Scientist: How does a binder cover exposed hydrophobic side chains while satisfying the acidic and basic groups scattered among them? That is the problem on this mostly helical surface of an ATP-cone domain-containing protein from Clostridiaceae.

The target sequence is: MEIIKKDGRIESFNEKKLSTSIENSARDNEIYLNKSDLNFLVGYIENMIKDLRKDNSKTSSYEIKGLVIEALIVNGFKNILDKYLGLNN

The starting minibinder, 88 residues long, is: GMTIEEKISKILKLKKRTSKLAAEKSEKDMAEIDELIGNAQKQLYVAVKLLDKGKNEEASKLLQSILEQYREIDKKFGFPEVDYNNPN

The predicted pose of the binder on its target:
């Protein structure tokens, strides 16, 4: 699975990088996110990518961001999103 | 008209539909559509925050705006027209 970056560069999808990004956002919001929750969220996002891009080996950083937003809302972790998105309340 | 819950449900269905249609386009068009979807998903989060604050009218107007954004994507990229006022 490859990711098309905003500047047009192509990067391999890195599960650990996604996991770290979510974990950092939780920490920046002072939210504890245990390993089980983190693994579930990453798996949920990967399954959405697979469903949306079955025969396509490429996605985009925009798609990943949108899927993280959806995953966090749907699975009850939306309180992480302010820091993930860089938003102020 | 649709309820707030119906609008959210419709937006998630449209996002899935539009993402799948985008995958059939060139890499450039797919990236552009994905950016528009990403922006719509950010606005969905803002709408959900408005609901948490009890600002239901503001949330409903933002959700309606998101529905119209998906309609504009359909127009720009030649996707089939859907009924954006029907929760199905």
């Amino acid at each position: 699975m490859e990711i098309i970056k905003k500047d047009g560069r192509i990067e391999s999808f890195n599960e650990k990088k996604l996991s770290t990004s979510i974990e950092n956002s939780a920490r920046d919001n002072e939210i504890y996110l245990n390993k089980s929750d983190l693994n579930f969220l990453v798996g949920y996002i990967e399954n959405m990518i697979k469903d949306l891009r079955k025969d396509n080996s490429k996605t985009s950083s925009y798609e990943i961001k949108g899927l993280v937003i959806e995953a966090l809302i749907v699975n009850g972790f939306k309180n992480i999103l302010d820091k993930y998105l860089g938003l102020n309340n | 008209g649709m309820t707030i819950e119906e609008k959210i449900s419709k937006i998630l269905k449209l996002k899935k539909r539009t993402s799948k249609l985008a995958a059939e386009k060139s890499e450039k068009d797919m990236a552009e559509i994905d950016e528009l979807i990403g922006n719509a998903q950010k606005q969905l989060y803002v709408a959900v925050k408005l609901l948490d604050k009890g600002k239901n009218e503001e949330a409903s107007k933002l959700l309606q705006s998101i529905l119209e954004q998906y309609r504009e994507i359909d127009k720009k990229f030649g996707f089939p027209e859907v009924d954006y006022n029907n929760p199905n």

Colleague: The binder meets that surface with its first two helices. All the structures and binding outcomes here are computed predictions, and none has been measured. Each design is made from the best so far, the incumbent, and compared with it.

Scientist: Imagine a binder differing from the start only by Lys15 to Asn. How would its affinity compare?

Colleague: It is predicted to be lower. Lys15, in helix 1, forms a salt bridge with the target's Glu70. Asparagine is shorter and neutral, so it presumably gives up that attraction, although this design's placement is too uncertain to assign contacts.

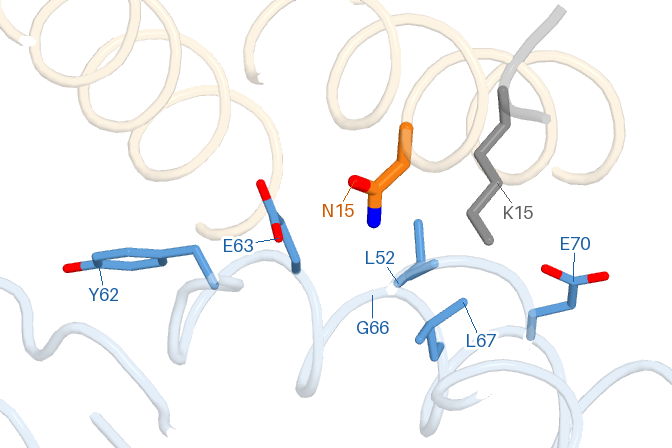
Lys15 to Asn near target Leu67 and Glu70, with the old side chain gray, the new one orange and target residues blue. Each close-up shows one of several predicted models, with close polar atoms joined by dashes; the text follows the consensus of the predictions, so the two can differ.

Scientist: Is Asp52 to Val harmful or helpful?

Colleague: Harmful, the prediction suggests. Asp52, in helix 2, pairs with the target's Lys78, and valine has no charge to offer. The design has no reliable bound arrangement, so that explanation is an inference.

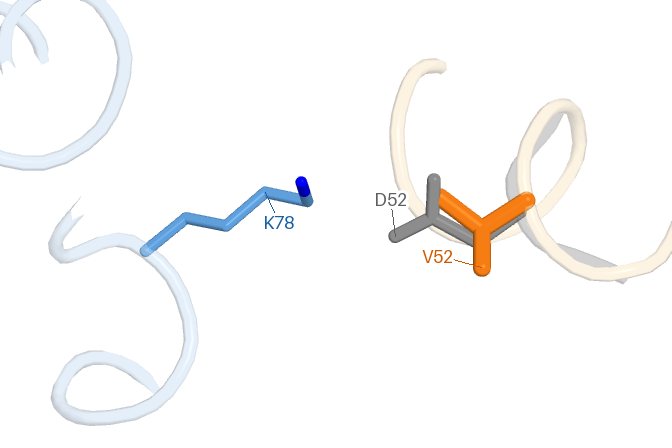
Asp52 to Val, overlaid on the earlier design's pose, beside target Lys78.

Scientist: Would a design with Leu12 to Tyr outcompete the incumbent?

Colleague: No, it would be expected to lose. Leu12, in helix 1, rests against the target's Glu70. A bulky ring may fit poorly there, but the model leaves tyrosine's contacts unresolved.

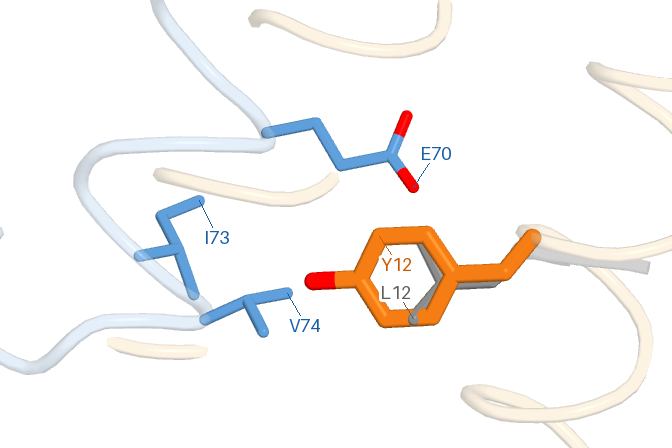
Leu12 to Tyr, with target Glu70, Ile73 and Val74.

Scientist: How is binding affected by Ala31 to Leu?

Colleague: Positively, by a large predicted margin. Ala31, in helix 2, only grazes the target's Tyr62, whereas leucine reaches its Ile4, plausibly burying more hydrophobic surface. Elsewhere, binder Ser19 gains hydrogen bonds to target Arg53 and Glu63, while binder Glu27 and Asp34 lose some packing. This design becomes the incumbent.

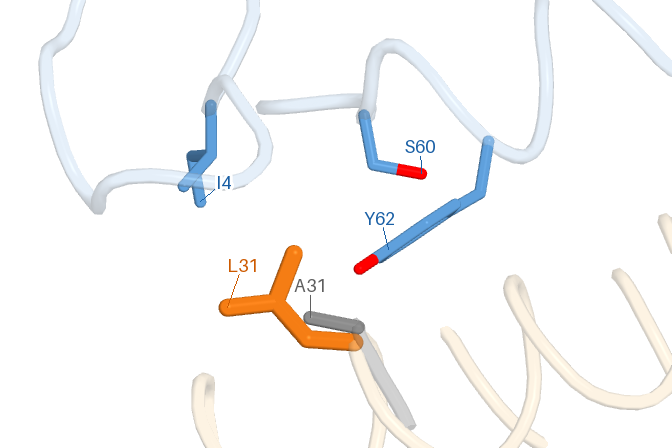
Ala31 to Leu, with target Ile4, Ser60 and Tyr62.

Scientist: Is binding impaired by Asp34 to Pro together with Leu44 to Met?

Colleague: Yes, severely, in the prediction. Both sit in helix 2. Asp34 makes a salt bridge to target Arg53 and a hydrogen bond to target Ser60; proline instead lies against the target's Tyr62 and Glu63, and may strain the helix. Methionine only brushes target Ile73, where leucine nestles, and binder Ser19 loses its hydrogen bonds. The blame cannot be divided between the replacements.

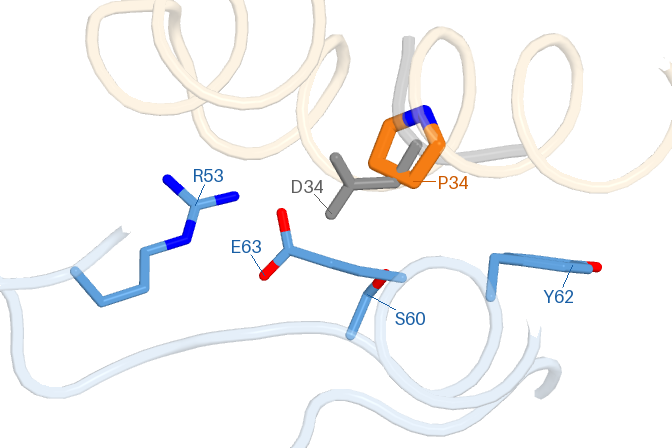
Asp34 to Pro, with target Arg53, Ser60, Tyr62 and Glu63.

Scientist: Give a verdict on Asp52 to Asn: tighter, looser or the same?

Colleague: Looser, as modelled. Asparagine keeps roughly the shape of aspartate, yet the salt bridge to target Lys78 dwindles to a glancing contact. That points to the charge as the useful feature.

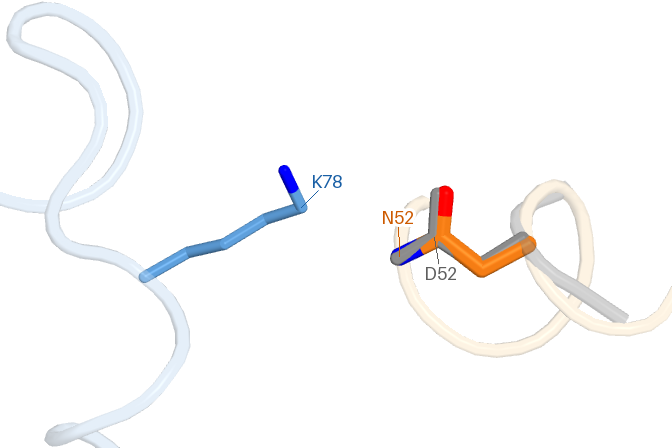
Asp52 to Asn, beside target Lys78.

Scientist: Suppose the only replacement is Tyr45 to Arg. How would affinity compare?

Colleague: It is predicted to be far lower. Tyr45, in helix 2, lies among the target's Ile73, Lys78, Leu81, Leu85 and Leu87 and hydrogen-bonds to its Asp82. Arginine instead hydrogen-bonds to target Asn29, beside Ile69 and Ile73, and the whole binder shifts, separating its Leu12 from target Glu70. A flexible, charged chain seems a poor substitute for a ring on this largely hydrophobic patch.

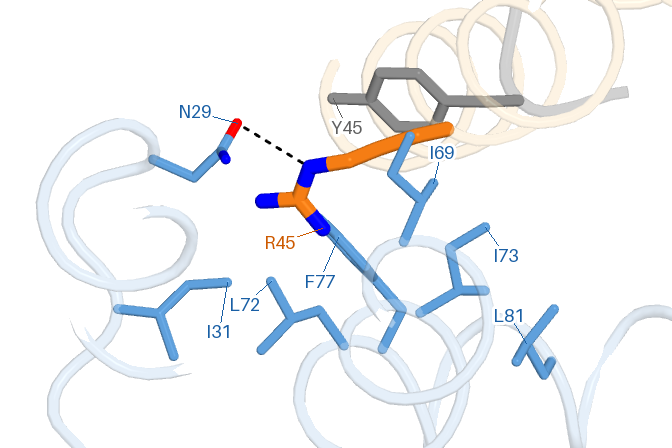
Tyr45 to Arg, with target residues including Asn29, Ile69 and Ile73.

Scientist: Does Leu31 to Pro help or harm?

Colleague: It greatly harms predicted binding. Leucine's packing against target Ile4 gives way to faint contact with Ile4 and Tyr62. Binder Glu27 also leaves Ile4, and binder Ser19 loses hydrogen bonds. Proline probably lacks the reach, and it may distort the backbone.

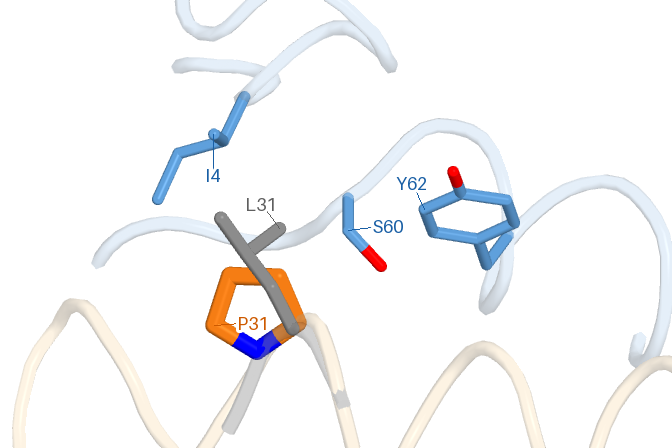
Leu31 to Pro, with target Ile4, Ser60 and Tyr62.

Scientist: Would Gly38 to Phe beat the incumbent in competition for the target?

Colleague: Yes, it is predicted to. Gly38, in helix 2, scarcely meets the target's Tyr62, while phenylalanine settles against its Tyr62, Lys65, Ile69 and Leu85. The ring appears to fill vacant hydrophobic space, and replacing glycine may also steady the helix. The incumbent now carries Leu31 and Phe38.

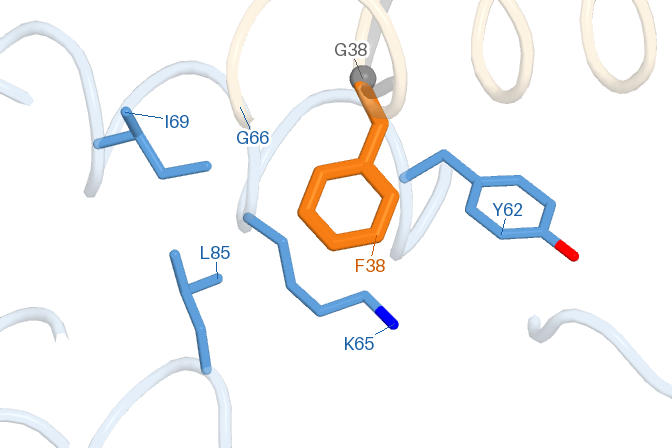
Gly38 to Phe, with target Tyr62, Lys65, Ile69 and Leu85.

Scientist: How do Met30 to Pro and Val46 to Glu together affect binding?

Colleague: Positively, according to the prediction. Both are in helix 2. Met30 leans on target Arg53 and Thr59, while proline makes no lasting contact. Val46 has no steady partner, and glutamate merely skims target Leu87. Binder Ser19 loses its hydrogen bonds, and binder Lys20 approaches the like-charged target Lys54. These contacts do not explain the gain, and neither replacement can be credited alone. Both join the incumbent.

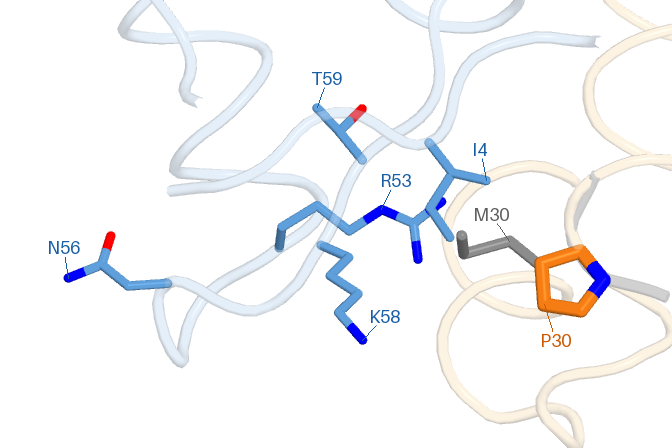
Met30 to Pro, with target residues including Arg53, Lys58 and Thr59.

Scientist: Is binding impaired by Tyr45 to His with Lys49 to Tyr?

Colleague: Yes, modelled binding is weaker. Histidine still touches target Leu81 and Leu85 but loses the hydrogen bond to target Asp82. One helical turn along, Lys49's salt bridge to that aspartate disappears, and tyrosine finds no steady partner. Leaving Asp82 unpaired may be the cost, though the two replacements' effects cannot be separated.

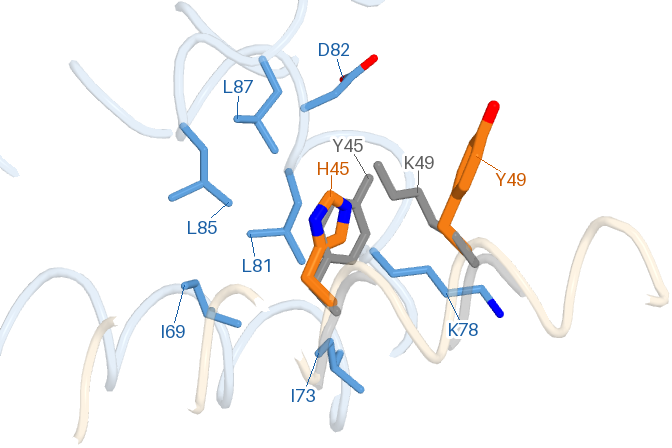
Tyr45 to His and Lys49 to Tyr, with target residues including Leu81, Asp82 and Leu85.

Scientist: What is the verdict on Asn56 to Tyr: tighter, looser or the same?

Colleague: About the same, as computed. This position is in helix 3, and neither side chain consistently reaches the target, which probably explains the indifference. The incumbent keeps Asn56.

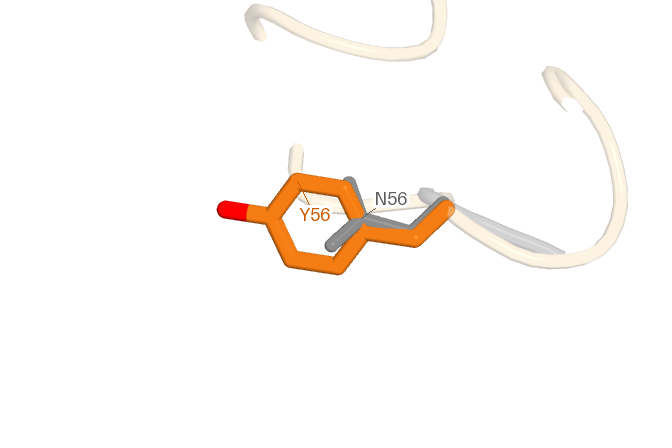
Asn56 to Tyr, with no target residue close enough to draw.

Scientist: Picture the incumbent with just Leu12 to Glu. Where would its affinity fall?

Colleague: Below the incumbent's, by prediction. Leucine's contact with target Glu70 vanishes, and glutamate makes no stable substitute. The two acids may repel. Since tyrosine also fares worse, a moderately sized nonpolar side chain seems to suit this position.

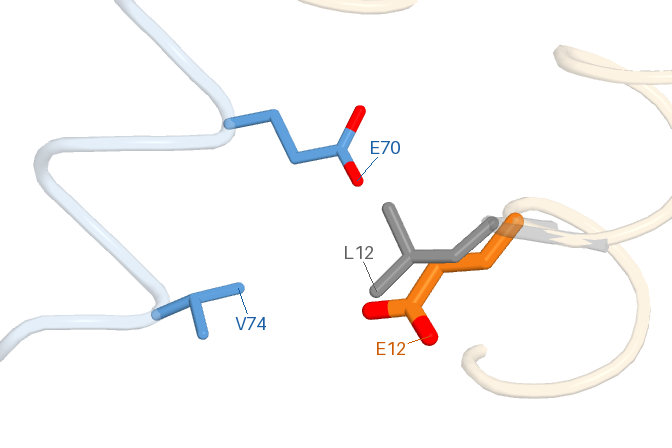
Leu12 to Glu, with target Glu70 and Val74.

Scientist: Is Ala23 to Lys helpful or harmful?

Colleague: Neither, the prediction suggests. Ala23, in helix 1, touches target Arg53. Lysine keeps that contact, reaches target Leu52 and forms a salt bridge with target Glu63. The cost of immobilizing and desolvating lysine may cancel the benefit. Ala23 stays.

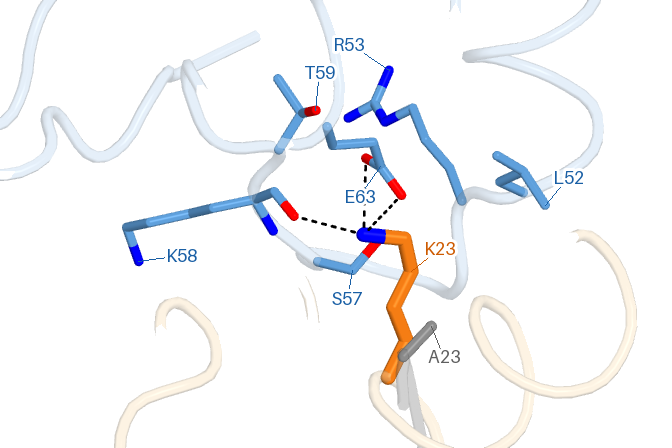
Ala23 to Lys, with target residues including Leu52, Arg53 and Glu63.

Scientist: Would a design with Asp52 to Trp outcompete the incumbent?

Colleague: No, it is expected to lose badly. Tryptophan lies against target Lys78 but cannot form aspartate's salt bridge. Valine, asparagine and tryptophan differ widely in size and polarity, so the missing negative charge is their likeliest shared problem.

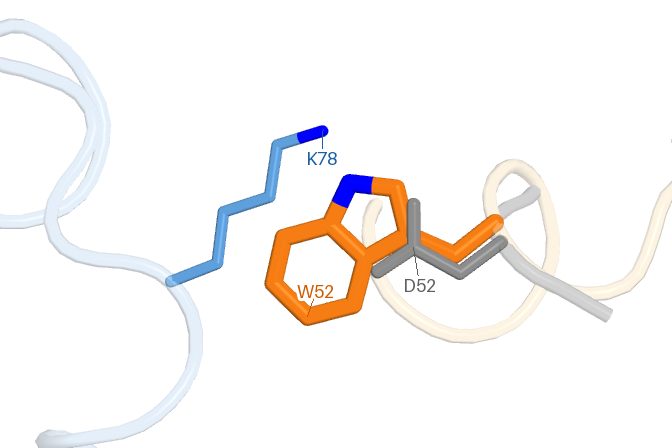
Asp52 to Trp, beside target Lys78.

Scientist: How does binding respond to Asp34 to Lys?

Colleague: Very negatively, in the prediction. The salt bridge to target Arg53 and the hydrogen bond to target Ser60 both go, and a positive charge now sits near that arginine. Although aspartate lies close to the target's acidic Glu63, its favorable pairings apparently outweigh that repulsion.

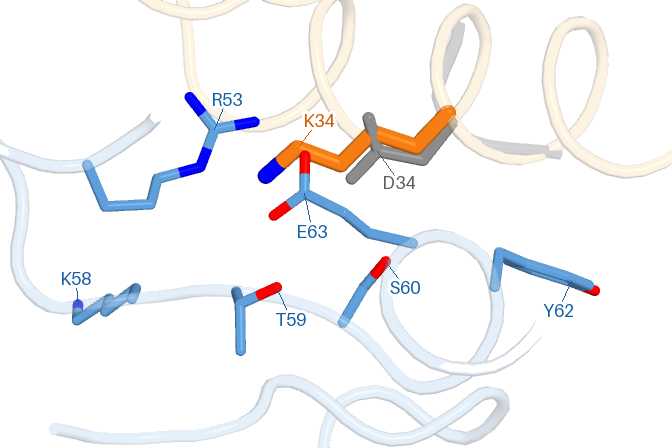
Asp34 to Lys, with target residues including Arg53, Ser60 and Glu63.

Scientist: Which design ranks highest overall?

Colleague: The one carrying Met30 to Pro, Ala31 to Leu, Gly38 to Phe and Val46 to Glu. It is predicted to bind far better than the start, and its interface is modelled with confidence.

Its sequence is: GMTIEEKISKILKLKKRTSKLAAEKSEKDPLEIDELIFNAQKQLYEAVKLLDKGKNEEASKLLQSILEQYREIDKKFGFPEVDYNNPN

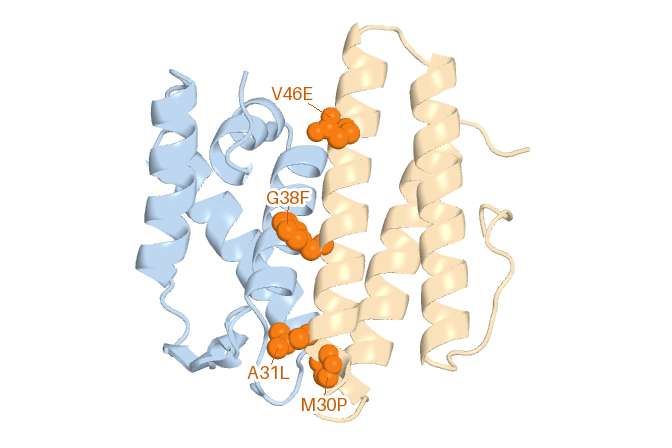
The final complex, with the target pale blue, the binder pale orange and side chains that differ from the start as orange spheres.

Scientist: So what does this target want from a binder?

Colleague: The predictions favor hydrophobic packing along helix 2, bracketed by matching charges. Binder position 31 suits a leucine that reaches target Ile4, and position 38 an aromatic ring against target Tyr62, Ile69 and Leu85. Position 45 suits a tyrosine that covers target Leu81 and Leu85 while hydrogen-bonding to Asp82, which binder Lys49 also engages. Aspartates are favored at binder positions 34 and 52, facing target Arg53 and Lys78. On helix 1, nonpolar Leu12 and positive Lys15 are favored beside target Glu70.

They argue against neutralizing or reversing the charges at binder positions 15, 34 and 52, putting glutamate or tyrosine at 12, or putting arginine at 45. Proline depends on its setting: it is costly at 31, yet present at 30 in the best design. An extra salt bridge need not help, and the clearest predicted gains come where a larger nonpolar side chain reaches hydrophobic target surface that a small residue cannot.